# Designing a minibinder for a putative acetyltransferase

The target is a putative acetyltransferase from Planctomycetes bacterium Pla163.

Target sequence: MHEPSHVIRTVRPATVEDALAICELHVAAWQRAYRGIVPDRVLEALTVESKLEQRRALLAAGERTNLVAERGGAVIGWSAFGPGRDDDAGGAGELYAIYVHPDHWRGGAGRALLVASEAGLAEEGYGRATLWVLRDNVRTRAFYEAGGWRADGTGTEHVFDGAAVPSVRYARTLVSGQGRPSPTDAPSTRP

Starting minibinder: MLDPFIVGIEIKKRRIGDTISYTVRFRVPKGIDEKDRERLLKDVRREIYEIFAEMGYPHIRLSRPKKLRDVPDDPDYEEIEIKVYVDFDA

All structures and binding effects described here come from computation, not from measurement.

## The binder's third strand and its surroundings

Round 1 tests R15W+R61K. The binder's Arg15 has no steady target contact, while its Arg61, in the third strand, forms a salt bridge with target Asp86 and lies against target Trp132, Thr156 and His158. For this variant, binding probably deteriorates, and the starting design stays. No reliable pose emerges. Lysine keeps the charge but lacks arginine's flat guanidinium group, which may matter here, though Trp15 could also be responsible.

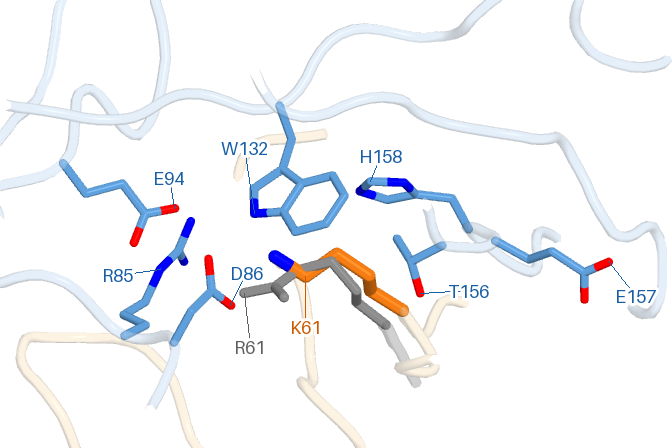
R61K near target Asp86, Trp132 and His158, with the old side chain gray, the new one orange and target residues blue. Throughout, dashed lines are the polar contacts of just the one model drawn; only those that persist from model to model count as bonds in the text.

Round 2 introduces Y49R+P58L+H59F. Binder Tyr49 hydrogen-bonds to target Glu157 and touches Val159, binder Pro58 pairs its backbone with target Asp161, and binder His59 contacts target Phe160 and Asp161. The interaction is predicted to be reinforced, and all three substitutions carry forward. Arg49 forms a salt bridge with Glu157, Leu58 keeps the backbone bond, and Phe59 nestles among target Trp30, Val42, Leu46 and Phe160. Charge pairing and nonpolar burial plausibly both help, but their shares are unknown.

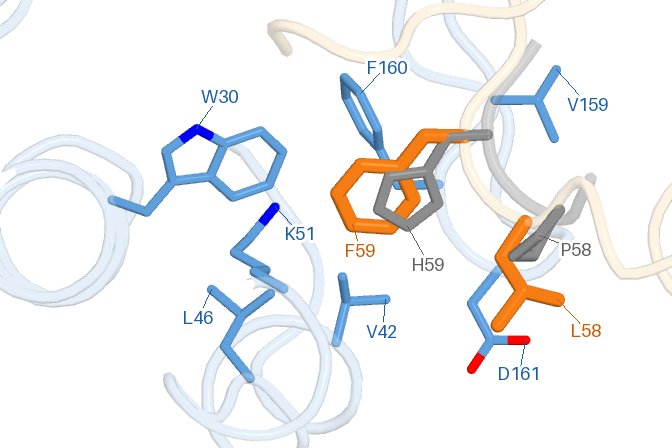
H59F and P58L beside target Trp30, Val42, Leu46, Phe160 and Asp161.

## The binder's tail and the loop at position 18

Round 3 makes D89A in the binder's tail, where Asp89 bridges to target Arg55 and Arg64 and rests against Trp78 and Tyr96. Applied to this binder, D89A is predicted to be highly detrimental to binding, and it is dropped. Ala89 touches only target Lys51, and binder Phe88 loses its backbone bond to Arg55. The carboxylate likely anchors the tail to the two arginines.

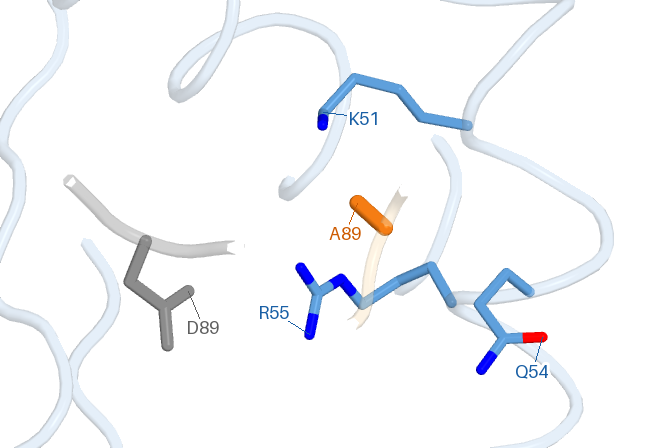
D89A near target Lys51, Gln54 and Arg55, with the old binder laid onto the new pose.

Round 4 tries D18V+Y85F. Binder Asp18 touches target Leu58 and pairs with target Arg64, but also sits near the like-charged Glu63. Binder Tyr85 rests on target Arg85. The pair is computed to be favorable for binding and is kept. Val18 lies against target Ala57, Leu58 and Ala61 and retains a backbone bond to Glu63, while Phe85 still covers Arg85. Nonpolar packing and relief of repulsion may outweigh the lost salt bridge, although neither substitution is tested alone.

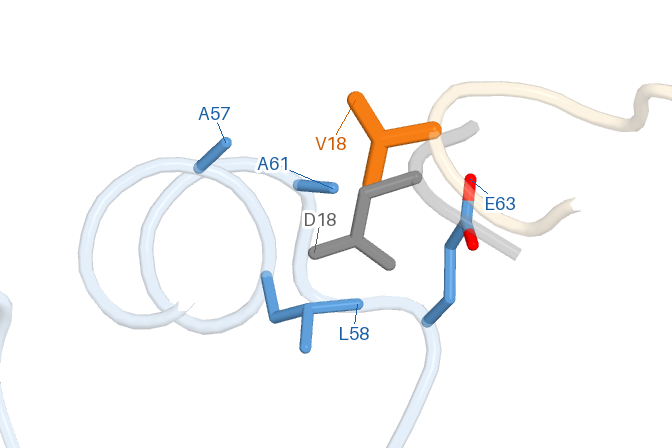
D18V beside target Ala57, Leu58, Ala61 and Glu63, with the old binder laid onto the new pose.

## The target's nonpolar patches and strand edge

Round 5 combines F59N+F88R. Binder Phe59 contacts target Val42, Leu46 and Phe160, and binder Phe88 leans on target Gln54. According to the prediction, the pair makes the binder much worse at holding the target, so it is discarded. Asn59 trades its packing for a hydrogen bond to the backbone of target Asp161, and Arg88 only grazes target Leu58. Vacating the nonpolar patch is a likely cost, and a positive charge in a tail that sits near target arginines may add to it.

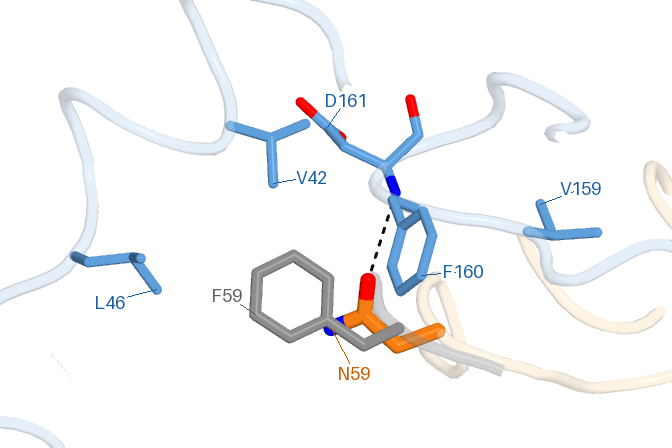
F59N among target Val42, Leu46, Phe160 and Asp161.

Round 6 tests I60V, where binder Ile60 both pairs its backbone with target Val159 and packs against it. Modelled engagement of the target persists about unchanged, and Ile60 stays. Valine makes the same contacts, suggesting that isoleucine's extra carbon adds little.

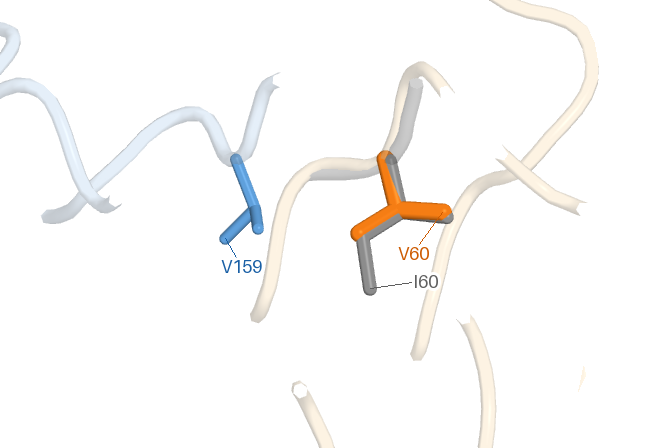
I60V next to target Val159.

Round 7 introduces D33S+F88P. Binder Asp33 makes no lasting target contact, and binder Phe88 touches target Gln54. For this variant, binding probably improves, and it becomes the best design so far. Ser33 also stays clear of the target, Pro88 contacts target Gln54 and Leu58, and binder Arg45 gains a salt bridge to target Glu157. Proline may stiffen the tail in a useful shape, but an indirect effect of Ser33 is possible.

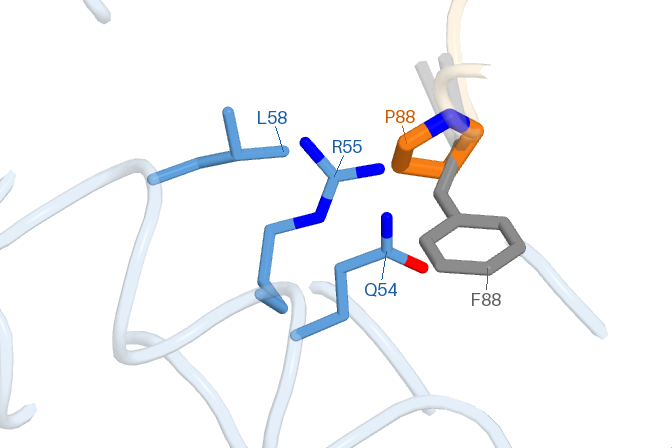
F88P beside target Gln54, Arg55 and Leu58.

Round 8 tries F59Y+R64Q+A90M. Binder Phe59 sits among target Trp30, Val42, Leu46 and Phe160, binder Arg64 contacts target Asp88 and Thr154, and binder Ala90 bonds through its backbone to target His158. The interaction is predicted to be essentially undisturbed, and none is adopted. Tyr59 keeps Trp30 and Phe160 and hydrogen-bonds to target Lys51. Gln64 exchanges a salt bridge for a bond to the backbone of target Gly155, and the Met90 backbone bonds to target His26 and Trp30. Gains and losses may cancel.

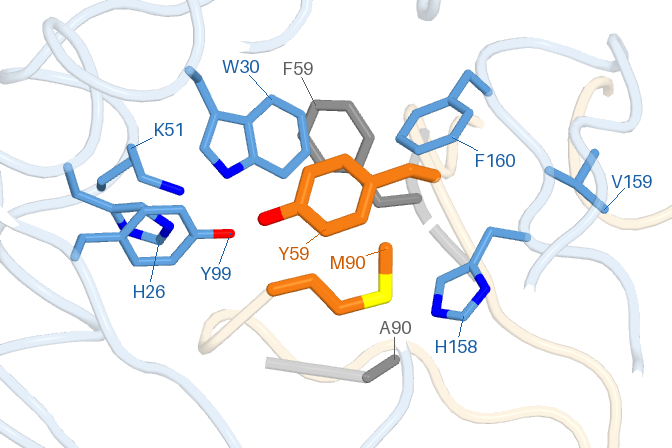
F59Y and A90M near target His26, Trp30, Lys51 and Phe160.

## Around the target's Arg85, Asp86 and Asp87

Round 9 makes R61N, replacing the binder arginine that pairs with target Asp86 and lies along Trp132, Thr156 and His158. This substitution is predicted to be severely detrimental to binding, and Arg61 remains. The variant has no dependable pose. Short, neutral asparagine can presumably supply neither the salt bridge nor the packing. Together with round 1, this suggests that the site needs arginine's shape as well as its charge.

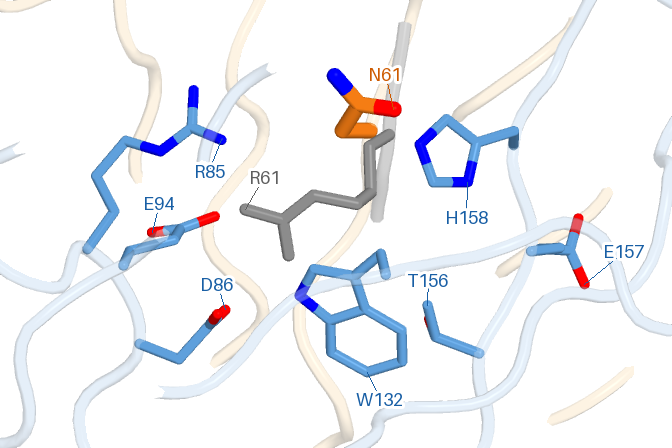
R61N near target Asp86, Trp132 and His158, with the variant laid onto the earlier design's pose.

Round 10 combines I16M+K83L+F85I. Binder Ile16 brushes target Glu63, binder Lys83 pairs with target Asp87, and binder Phe85 rests on target Arg85. The set is computed to be neutral for binding and is not kept. Met16 and Leu83 make only glancing contacts, while Ile85 still packs against Arg85. Binder Arg14 picks up a salt bridge to target Asp87, perhaps offsetting those lost from binder Lys83 and Lys66.

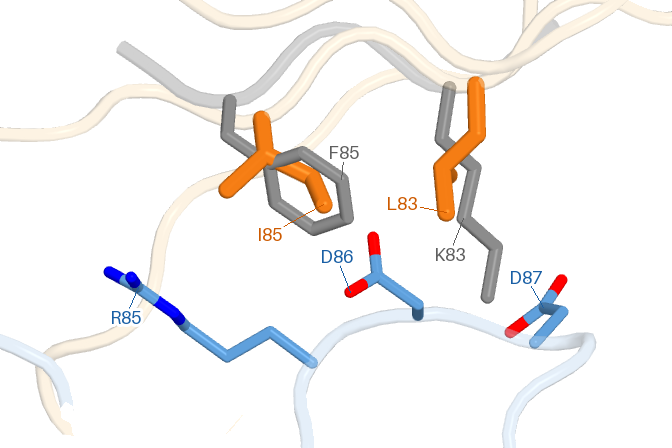
F85I and K83L beside target Arg85, Asp86 and Asp87.

## Along the target's Glu157 and Val159

Round 11 tests R49H+E81T+F85S. Binder Arg49 bridges to target Glu157 and touches Val159 and Ala164, binder Glu81 lies near the like-charged target Asp87, and binder Phe85 covers target Arg85. According to the prediction, the variant is far worse at holding the target, and it is set aside. His49 keeps only Val159, and neither Thr81 nor Ser85 makes a steady contact. Losing both the salt bridge and the packing on Arg85 probably outweighs any relief of repulsion.

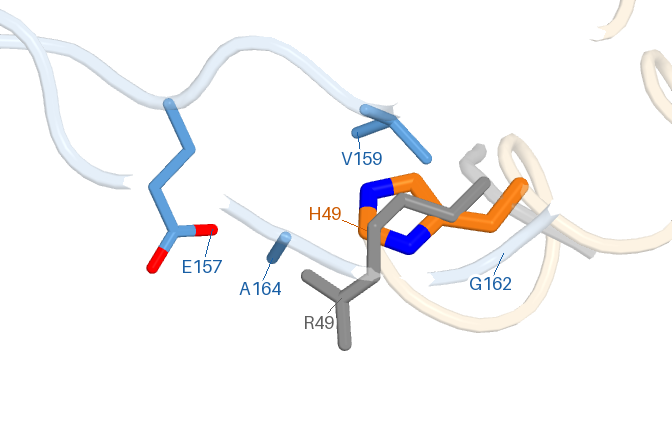
R49H near target Glu157, Val159 and Ala164.

Round 12 repeats I60V on the best design so far, with binder Ile60 still against target Val159. Predicted engagement again persists about unchanged, so Ile60 is retained. Valine preserves both backbone pairing and packing, as expected of another branched residue suited to strands.

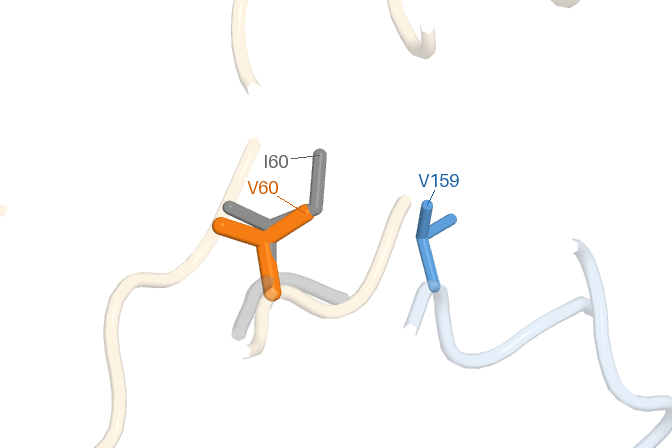
I60V against target Val159.

Round 13 tries R45K+I60K. Binder Arg45 packs against target Glu157 and pairs with its charge, while binder Ile60 lies on target Val159. For this variant, binding probably deteriorates sharply, and both substitutions are dropped. The prediction settles on no trustworthy pose. A charge beside nonpolar Val159 could disturb the strand pairing, but Lys45 may share the blame.

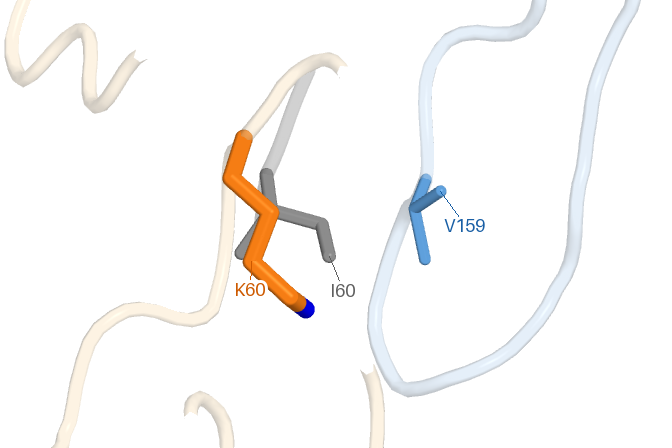
I60K beside target Val159.

## The binder's second strand and nearby loops

Round 14 makes S21T at a binder position with no steady target contact. Due to S21T, the interaction is predicted to be reinforced, and Thr21 carries forward. It makes no steady contact either, though binder Arg49 now touches target Gly162. The contacts do not really explain the gain, but threonine's preference for strands might steady the fold.

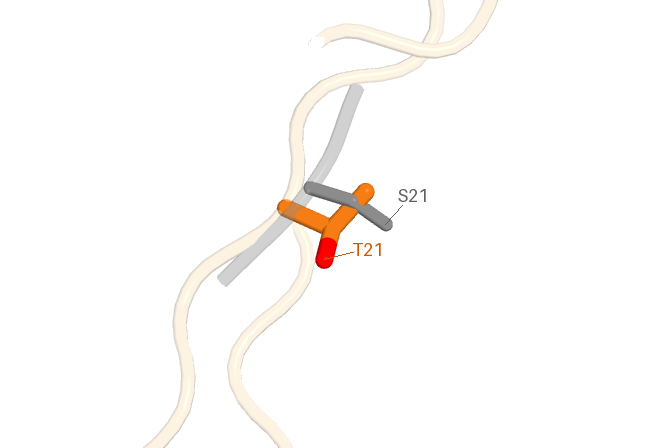
S21T, with no target residue close enough to be drawn.

Round 15 tests T19D, where binder Thr19 only skims target Leu58, Glu63 and Arg64. Applied to this binder, T19D is predicted to be detrimental to binding, so Thr19 stays. Asp19 gains a salt bridge to target Arg64, but binder Val18 loses target Ala61, and binder Arg49 and Leu58 also shed packing. The new charge pair may not repay those losses or the cost of an acid near Glu63.

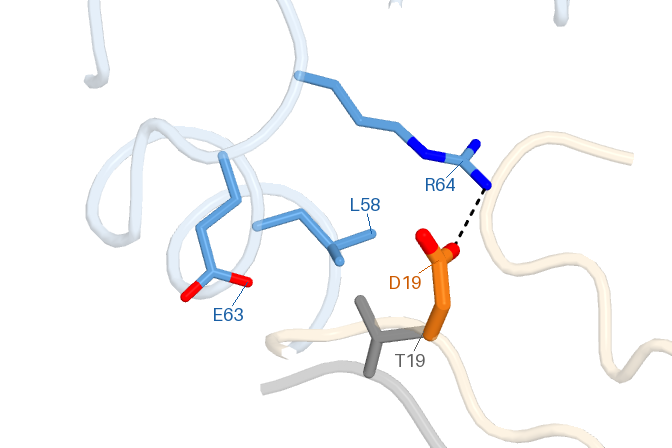
T19D near target Leu58, Glu63 and Arg64.

Round 16 introduces V18F+I60Y+K66R. Binder Val18 touches target Leu58 and Ala61, binder Ile60 pairs with target Val159, and binder Lys66 bridges to target Asp87. The combination is computed to be favorable for binding and is kept. Phe18 extends its packing to target Ala57 and Glu63, while Tyr60 and Arg66 preserve the Val159 contacts and the salt bridge. Broader coverage by Phe18 is a plausible contributor, though it is not tested separately.

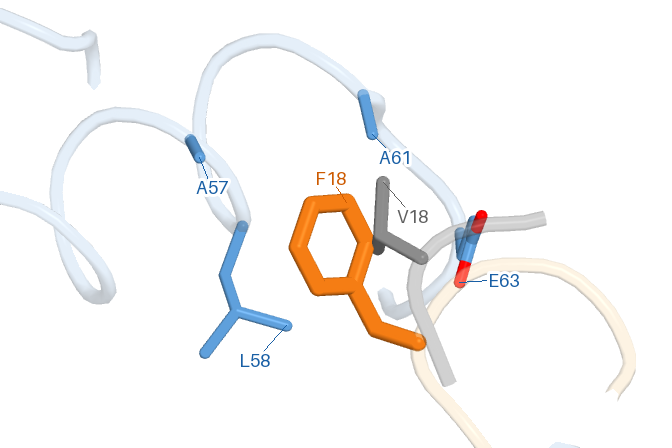
V18F against target Ala57, Leu58, Ala61 and Glu63.

## What this target wants from a binder

The round 16 design is the best overall, with a confidently modelled interface and far better predicted binding than the start.

Final minibinder: MLDPFIVGIEIKKRRIGFTITYTVRFRVPKGISEKDRERLLKDVRREIREIFAEMGYLFYRLSRPRKLRDVPDDPDYEEIEIKVFVDPDA

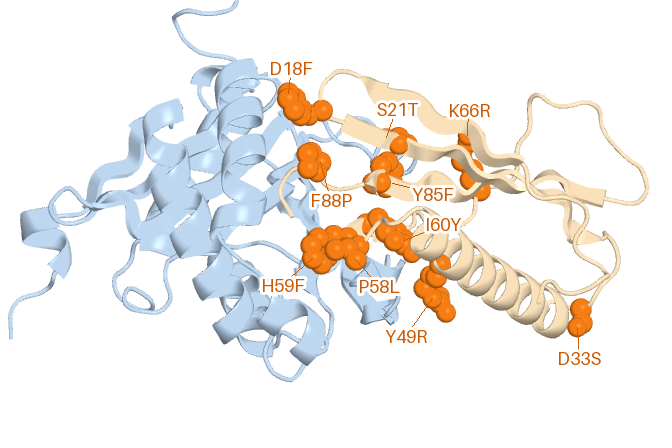
The whole final complex, with the target pale blue, the binder pale orange and side chains that differ from the start as orange spheres.

The predictions favor a binder whose positions 58 to 62 pair their backbone with the target stretch from Thr156 to Asp161, flanked by charged anchors. The clearest anchors, each supported by a single substitution, are binder Arg61 at target Asp86 and binder Asp89 at target Arg55 and Arg64. Binder arginines at 45 and 49, facing target Glu157, are also favored, on evidence from combined substitutions.

For packing, the predictions prefer an aromatic ring at binder position 59 against target Trp30 and Phe160, and a nonpolar residue at 18 over target Ala57, Leu58 and Ala61. Binder position 60 accepts isoleucine, valine or tyrosine, and 85 appears to need enough bulk to cover target Arg85. Proline at binder position 88 and threonine at 21 belong to favored designs, perhaps through their effects on shape.

The predictions argue against replacing binder Arg61 or Asp89, or placing aspartate at 19. Less certainly, they disfavor small polar residues at 59 and 85, histidine at 49, lysine at 60 and arginine at 88. A new salt bridge alone does not ensure better predicted binding, so the surrounding packing deserves equal attention.